# Fitting a nanobody to an Imm33 domain

One tyrosine on the target, an Imm33 domain-containing protein from Burkholderiales, meets both the CDR1 and CDR3 loops of our starting nanobody. Nearby lie a short helix, a proline-rich loop and strands bearing more tyrosines.

Target sequence: MTSLTCVATEVITTRQKPVGYAYRTAPATPTDSGWRFLSGSESEKYMNQPTHYITCVLADFALEHPDVVPLLDHPAGSAFERADASEAFEAVPLE

Starting nanobody: QVQLQESGGGLVQAGGSLRLSCAASGTSFIILFMGWYRQAPGKEREFVATIDINGRTYYADSVKGRFTISRDNAKNTVYLQMNSLKPEDTAVYYCAVEAPRSRNPRELNDYWGQGTQVTVSS

Predicted starting complex, target first:
Amino acid sequence: MTSLTCVATEVITTRQKPVGYAYRTAPATPTDSGWRFLSGSESEKYMNQPTHYITCVLADFALEHPDVVPLLDHPAGSAFERADASEAFEAVPLE
Amino acid sequence: QVQLQESGGGLVQAGGSLRLSCAASGTSFIILFMGWYRQAPGKEREFVATIDINGRTYYADSVKGRFTISRDNAKNTVYLQMNSLKPEDTAVYYCAVEAPRSRNPRELNDYWGQGTQVTVSS
């Protein structure tokens, strides 16, 4: 069984910050789920560093960040955000 | 805002080689993935190859061993070296890139070129 991947920012994977913004894009590779996870507070300068983007196995990521599990069955074109970890995710448009 | 300029297509005999290039301009953001897709007449667009920001490469089974993708991050340019071409490689080849999306929903996160024709004669 091929494991699907996602991309998350380094602050989530390494510093254990909660996900605050998530979106699903068209797969970039055959194993890519299309999911992209951000804390939501990354600065533009932070986002412009190549080493700040980590490819993860989606299933492993979901174990470490169970709050995203309810989002994962939504199709490409979906996006979600929340103000902090105590809030539920709300769907937002990708326009 | 992001503009993709493809080049390098053309007509070649089976067994020959071509090198496609695609330069991305109009962005100050990094590009997470750069890739190539192709579409033959009457068929759906199919994945060919992708290279991520860290240089990891991914290929469709049909081109593995014959095609090599690479990128030049300083120029925001992706290349596809196509060797041992076969008539079934005939298609319009599209460059596609993905930039990271912020909370600003007005920016698209994926961009496509207009395509370049590759024709492989037997």

Every structure here is computed, and every verdict on binding comes from a prediction rather than a measurement. Numbering runs sequentially along each chain, without an antibody scheme. Target residues are labelled as such, and all others belong to the binder. A script chooses each change and applies it to the baseline, the best design so far.

1. With L32K, the binder's predicted hold on the target loosens sharply. L32, in CDR1, rests against target Y53, whereas the lysine candidate has no reliable pose. Putting a charge where a hydrophobic side chain meets an aromatic ring is probably costly.

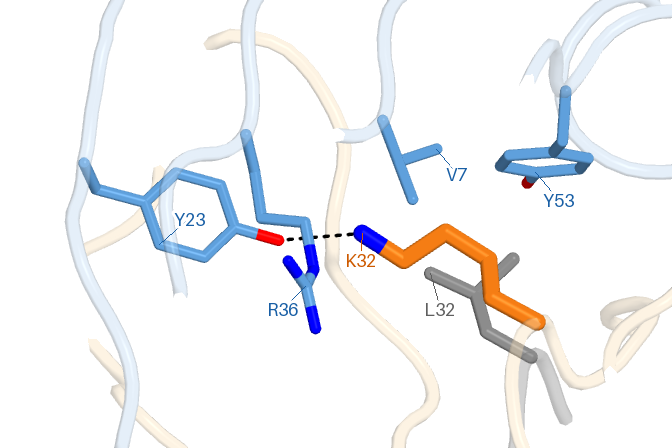
L32K near target Y53, V7, Y23 and R36, with the old side chain gray, the new one orange and target residues blue. Only one of the repeated predictions is pictured each time, with dashes for its possible hydrogen bonds; the text follows the consensus of the predictions, so the two can differ.

2. With R103S in place, the target is predicted to be engaged about as well as by the baseline. This CDR3 arginine hydrogen bonds to the backbone of target G20 and R82 and leans on target Y21. Serine keeps only the Y21 contact, so those bonds appear dispensable. The baseline stays.

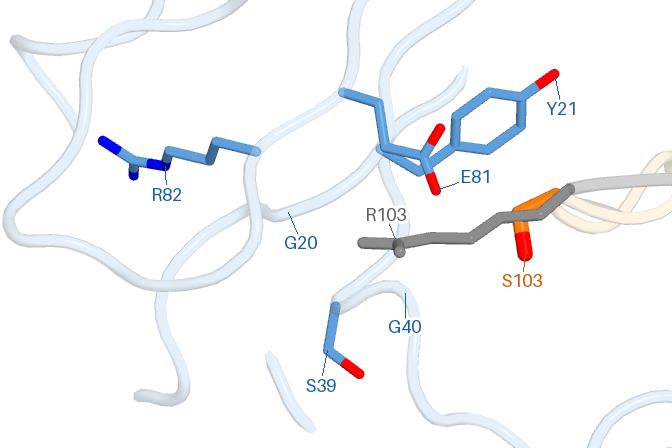
R103S with target G20, Y21, E81 and R82.

3. The T50P candidate is expected to bind more weakly than the baseline. T50, in CDR2, hydrogen bonds to the backbone of target A28. Proline still touches target A28 and T29 but cannot donate a hydrogen bond, and it may strain its own strand. A new bond from Y37 to target A28 seemingly fails to compensate.

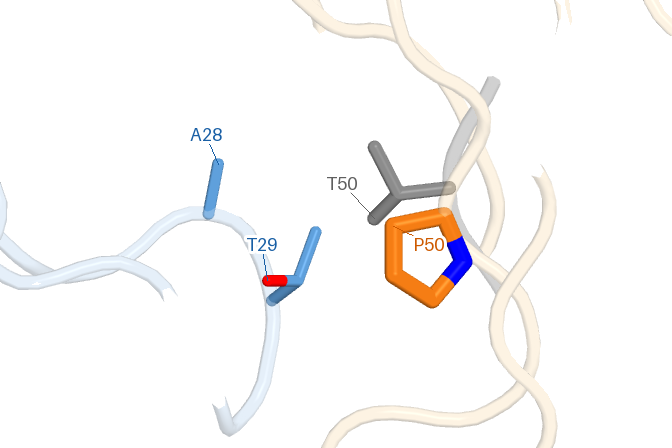
T50P beside target A28 and T29.

4. The predicted effect of P105I is favorable, and this candidate becomes the baseline. The CDR3 proline only grazes target E95, while isoleucine lies against target E44. Elsewhere, I30 gains a backbone hydrogen bond to target N48, though some other contacts go. The benefit could come from the new packing or from freeing the loop of a rigid proline.

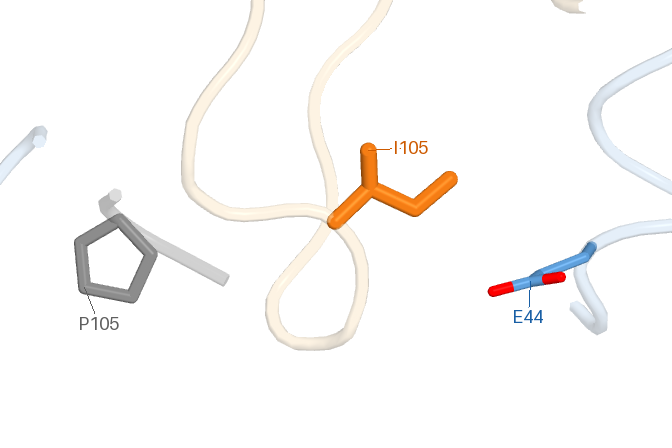
P105I near target E44, with the old binder overlaid on the new pose.

5. With S102V, the modelled grip weakens. S102, in CDR3, sits just within reach of target Y21, L38 and M47. Valine makes firmer contact with that methionine, normally a good hydrophobic partner, so the contacts do not explain the decline.

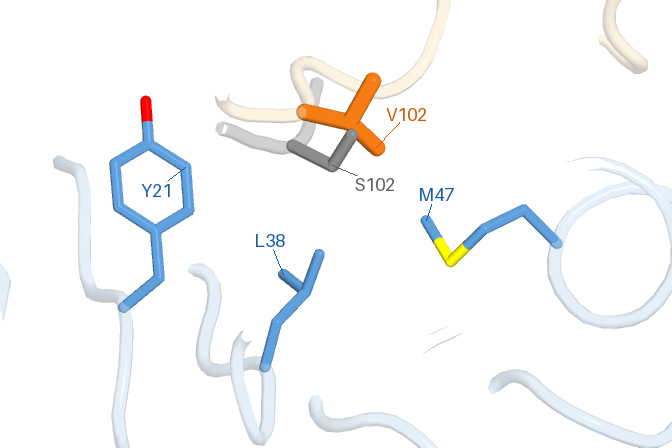
S102V among target Y21, L38 and M47.

6. With F33W, predicted engagement falls below the baseline's. F33, in CDR1, lies against target V7 and the loop around target A28. Tryptophan touches only A28, and T50 and P100 lose packing too. The larger ring probably fits this space poorly and displaces its neighbors.

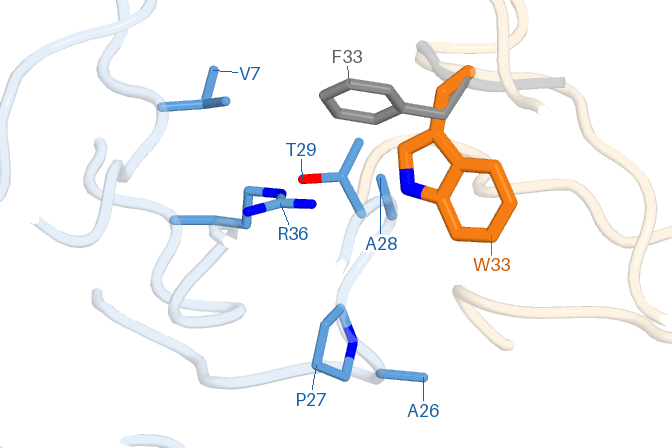
F33W with target V7, A28 and T29.

7. For S102I, computed binding is weaker than the baseline's. Like valine, isoleucine reaches target M47, and R103 also regains contact with target Y21. The extra packing again brings no reward, perhaps because a branched side chain is awkward in this loop.

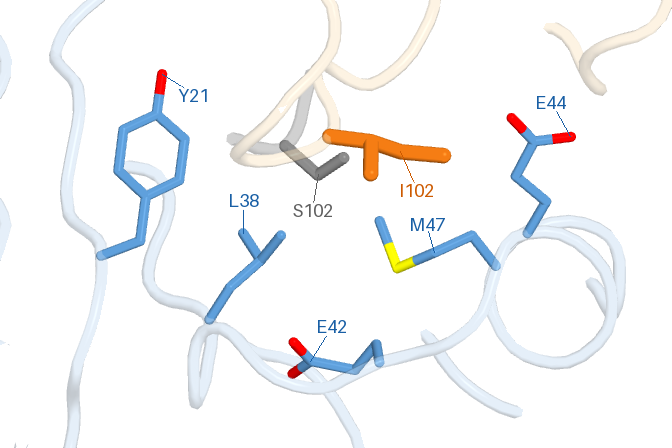
S102I near target Y21, L38 and M47.

8. The predicted effect of T50P on the present baseline is detrimental. Proline keeps the contact with target T29 but again forfeits the hydrogen bond to target A28. The I30 bond to target N48 and a salt bridge from R103 to target E81 also go. The repeat suggests that threonine's hydroxyl or backbone shape matters.

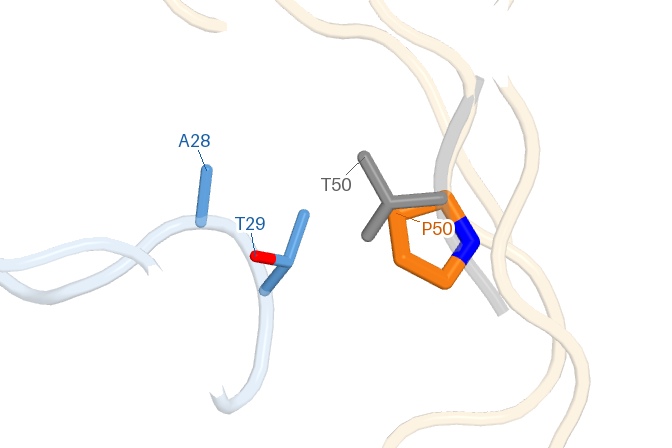
T50P against target A28 and T29.

9. With N54D, the predicted hold is essentially unchanged, so the baseline stands. N54, in CDR2, only brushes target P50 and Y53, and aspartate makes no lasting contact. There seems to be little to lose here in this pose.

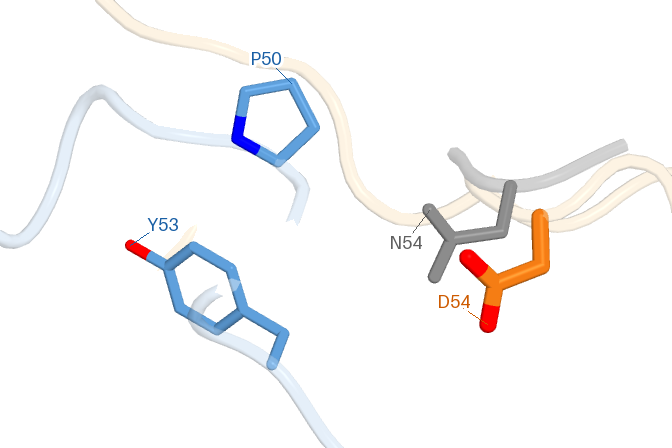
N54D near target P50 and Y53.

10. With E98Y in place, modelled engagement roughly matches the baseline, which is kept. E98, in CDR3, forms a salt bridge with target R36 but sits near the like-charged target D32. Tyrosine instead hydrogen bonds to the backbone of target P27 and rests on target P27 and A28. It looks like an even trade of mixed electrostatics for neutral contacts.

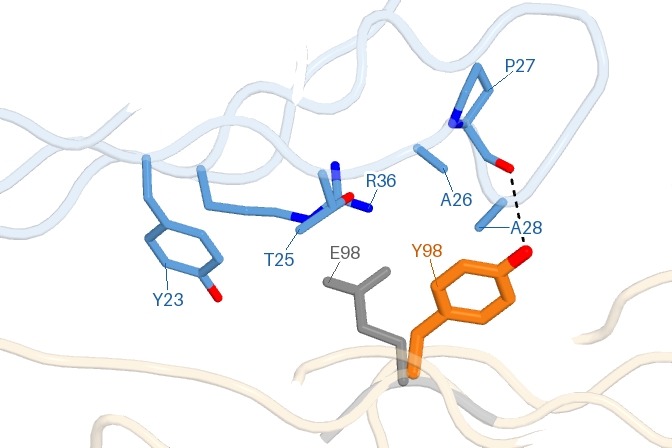
E98Y with target P27, A28 and R36.

11. The Y58Q candidate has weaker predicted binding than the baseline. Y58, in CDR2, lies against target T29. Glutamine keeps that contact and adds hydrogen bonds to target T29 and T31, but T50 loses its bond to target A28. Exposed polar bonds compete with water and may be worth less than a broad ring and the T50 bond.

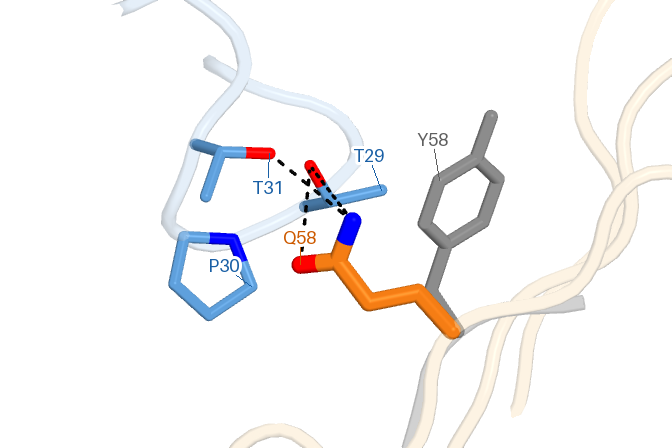
Y58Q beside target T29, P30 and T31.

12. The computed effect of P100S is neutral, and the change is set aside. Both proline and serine touch target Y53 from CDR3. Backbone bonds from I30 to target N48 and from R101 to target Y23 disappear, while N109 gains a hydrogen bond to target T25. The proline itself appears unnecessary.

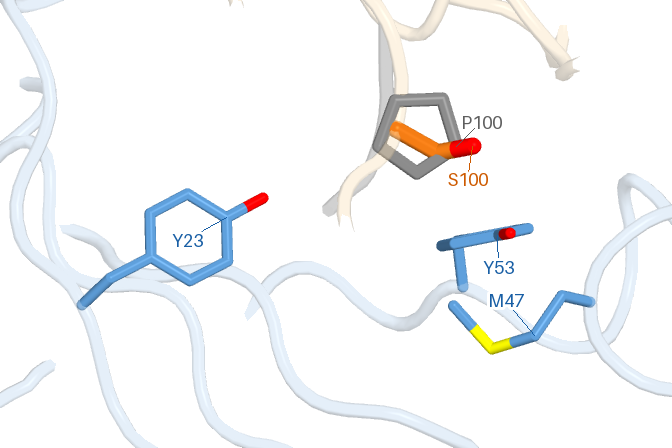
P100S with target Y23, M47 and Y53.

13. With I105A, the expected hold stays about the same, and I105 remains. Alanine gives up the contact with target E44, while R101 and R103 recover contacts with target Y21. This suggests that the earlier gain owes more to removing proline than to isoleucine's packing.

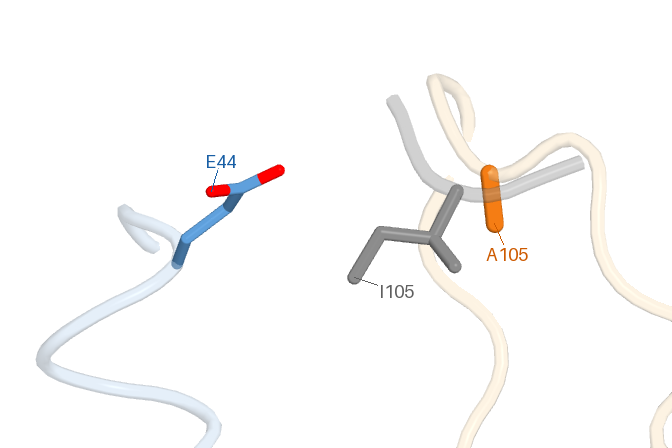
I105A near target E44.

14. With L32F, the target is predicted to be engaged far worse than by the baseline. Phenylalanine keeps leucine's contact with target Y53 and also reaches target V7 and R36. More contact need not mean a better fit, and the ring may crowd the site. Taken with lysine, it suggests that both size and chemistry matter here.

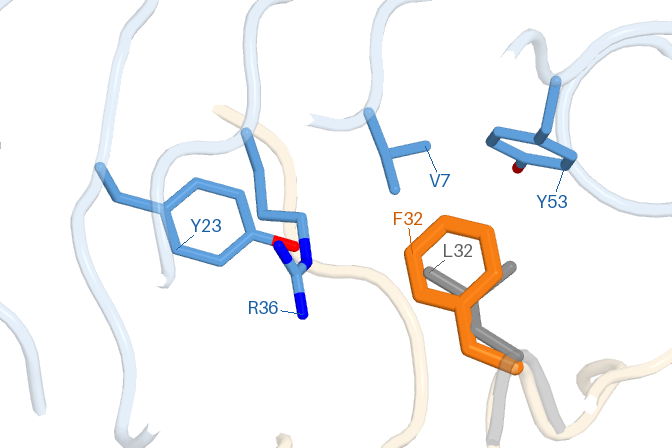
L32F among target V7, Y23, R36 and Y53.

15. The I30M candidate binds more strongly in the prediction and becomes the baseline. In CDR1, methionine keeps the backbone bond to target N48 but moves its packing from target N48 and Y53 to target P50. CDR2 also closes in: I53 meets target Y53, and N54 touches target P50 and hydrogen bonds to its backbone. Although P100 leaves target Y53, the flexible, unbranched side chain may let both loops settle around the helix.

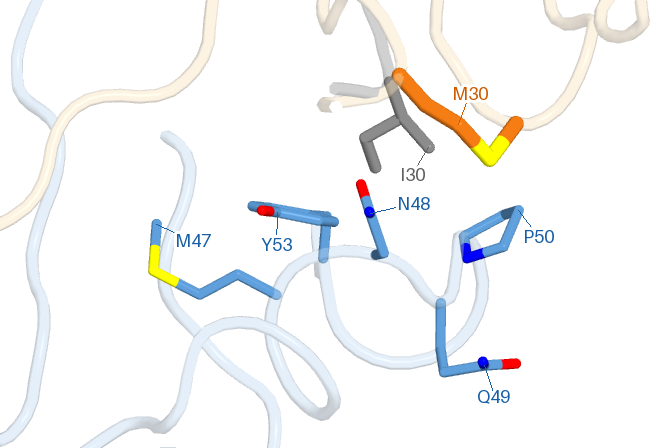
I30M with target N48, P50 and Y53.

16. The predicted effect of R103S on this baseline is neutral, so arginine stays. It now has a salt bridge to target E81 and contact with target G40, besides its bonds to the backbone of target G20 and R82. Serine swaps all this for contact with target Y21. These polar links may barely repay the cost of shedding water.

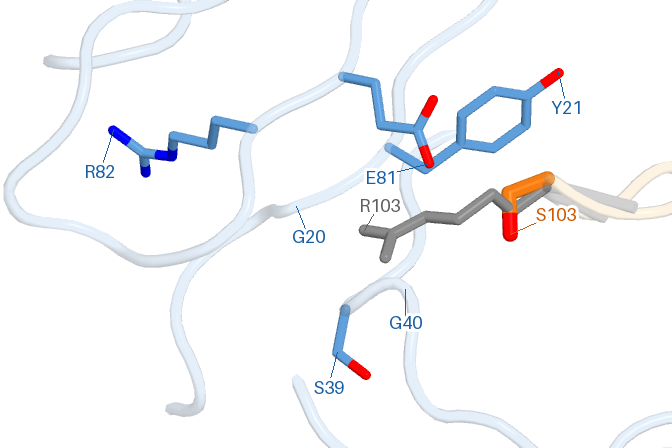
R103S near target G20, Y21, G40, E81 and R82.

17. With D110N, the modelled hold tightens, giving a new baseline. The CDR3 aspartate hardly reaches target T25 and A26, whereas asparagine hydrogen bonds to target T25. Its amide can donate a bond that a charged carboxylate cannot, and dropping a negative charge may also help on this acidic target.

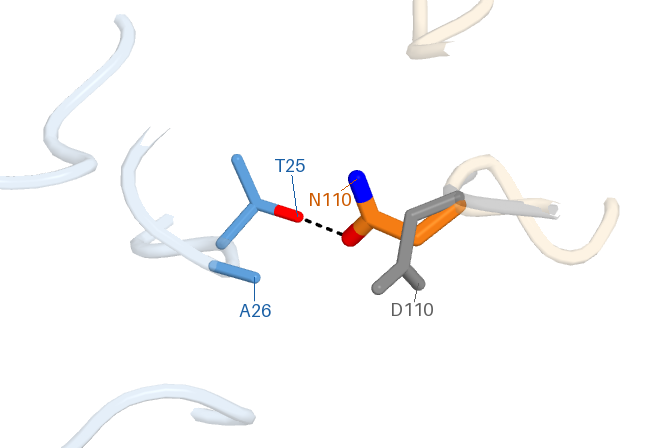
D110N beside target T25 and A26.

18. With S102V on this baseline, predicted engagement is about level, and serine is retained. Valine again meets target M47, while in CDR1, S28, F29 and M30 gain contacts with target E44, M47 and N48, respectively. These may offset whatever valine cost earlier, so its effect seems to depend on the surrounding design.

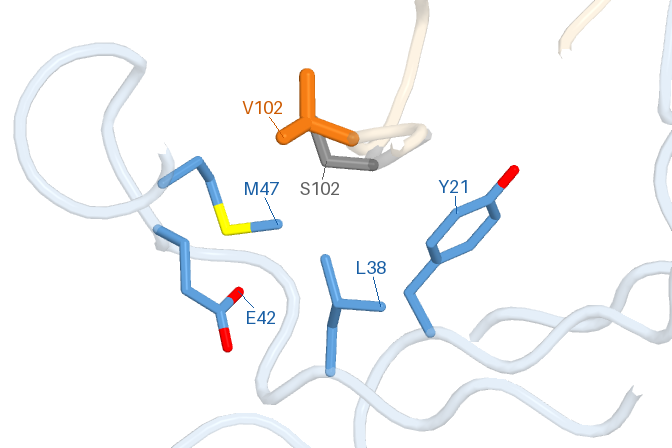
S102V with target Y21, L38 and M47.

The best design carries P105I, I30M and D110N. Its modelled interface is confident, and its predicted binding is far better than the starting nanobody's.

Final sequence: QVQLQESGGGLVQAGGSLRLSCAASGTSFMILFMGWYRQAPGKEREFVATIDINGRTYYADSVKGRFTISRDNAKNTVYLQMNSLKPEDTAVYYCAVEAPRSRNIRELNNYWGQGTQVTVSS

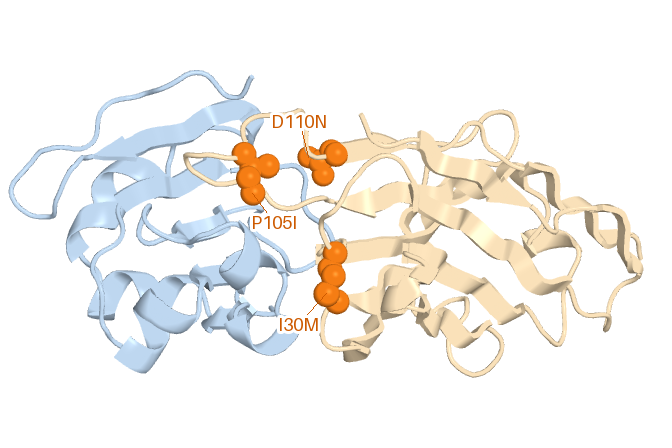
The final complex, with the target pale blue, the binder pale orange and side chains that differ from the start as orange spheres.

So what does this target want? The predictions favor a closely sized hydrophobic core, with leucine at binder position 32 against target Y53 and phenylalanine at 33 against target V7 and A28. They favor flexible methionine at 30 beside target P50. Along the target's A28 and T29 loop, they prefer threonine at 50 for its hydrogen bond and tyrosine at 58 for its ring. In CDR3, they favor a neutral amide at 110 facing target T25, and isoleucine or alanine at 105.

Positions 98, 100 and 103 tolerate the replacements tried, as does 54 before it gains its contacts. The predictions argue against lysine or phenylalanine at 32, tryptophan at 33, glutamine at 58 and proline at 50 or 105. Branched hydrophobic side chains at 102 bring no predicted gain and can do harm, so serine remains the preferred choice there.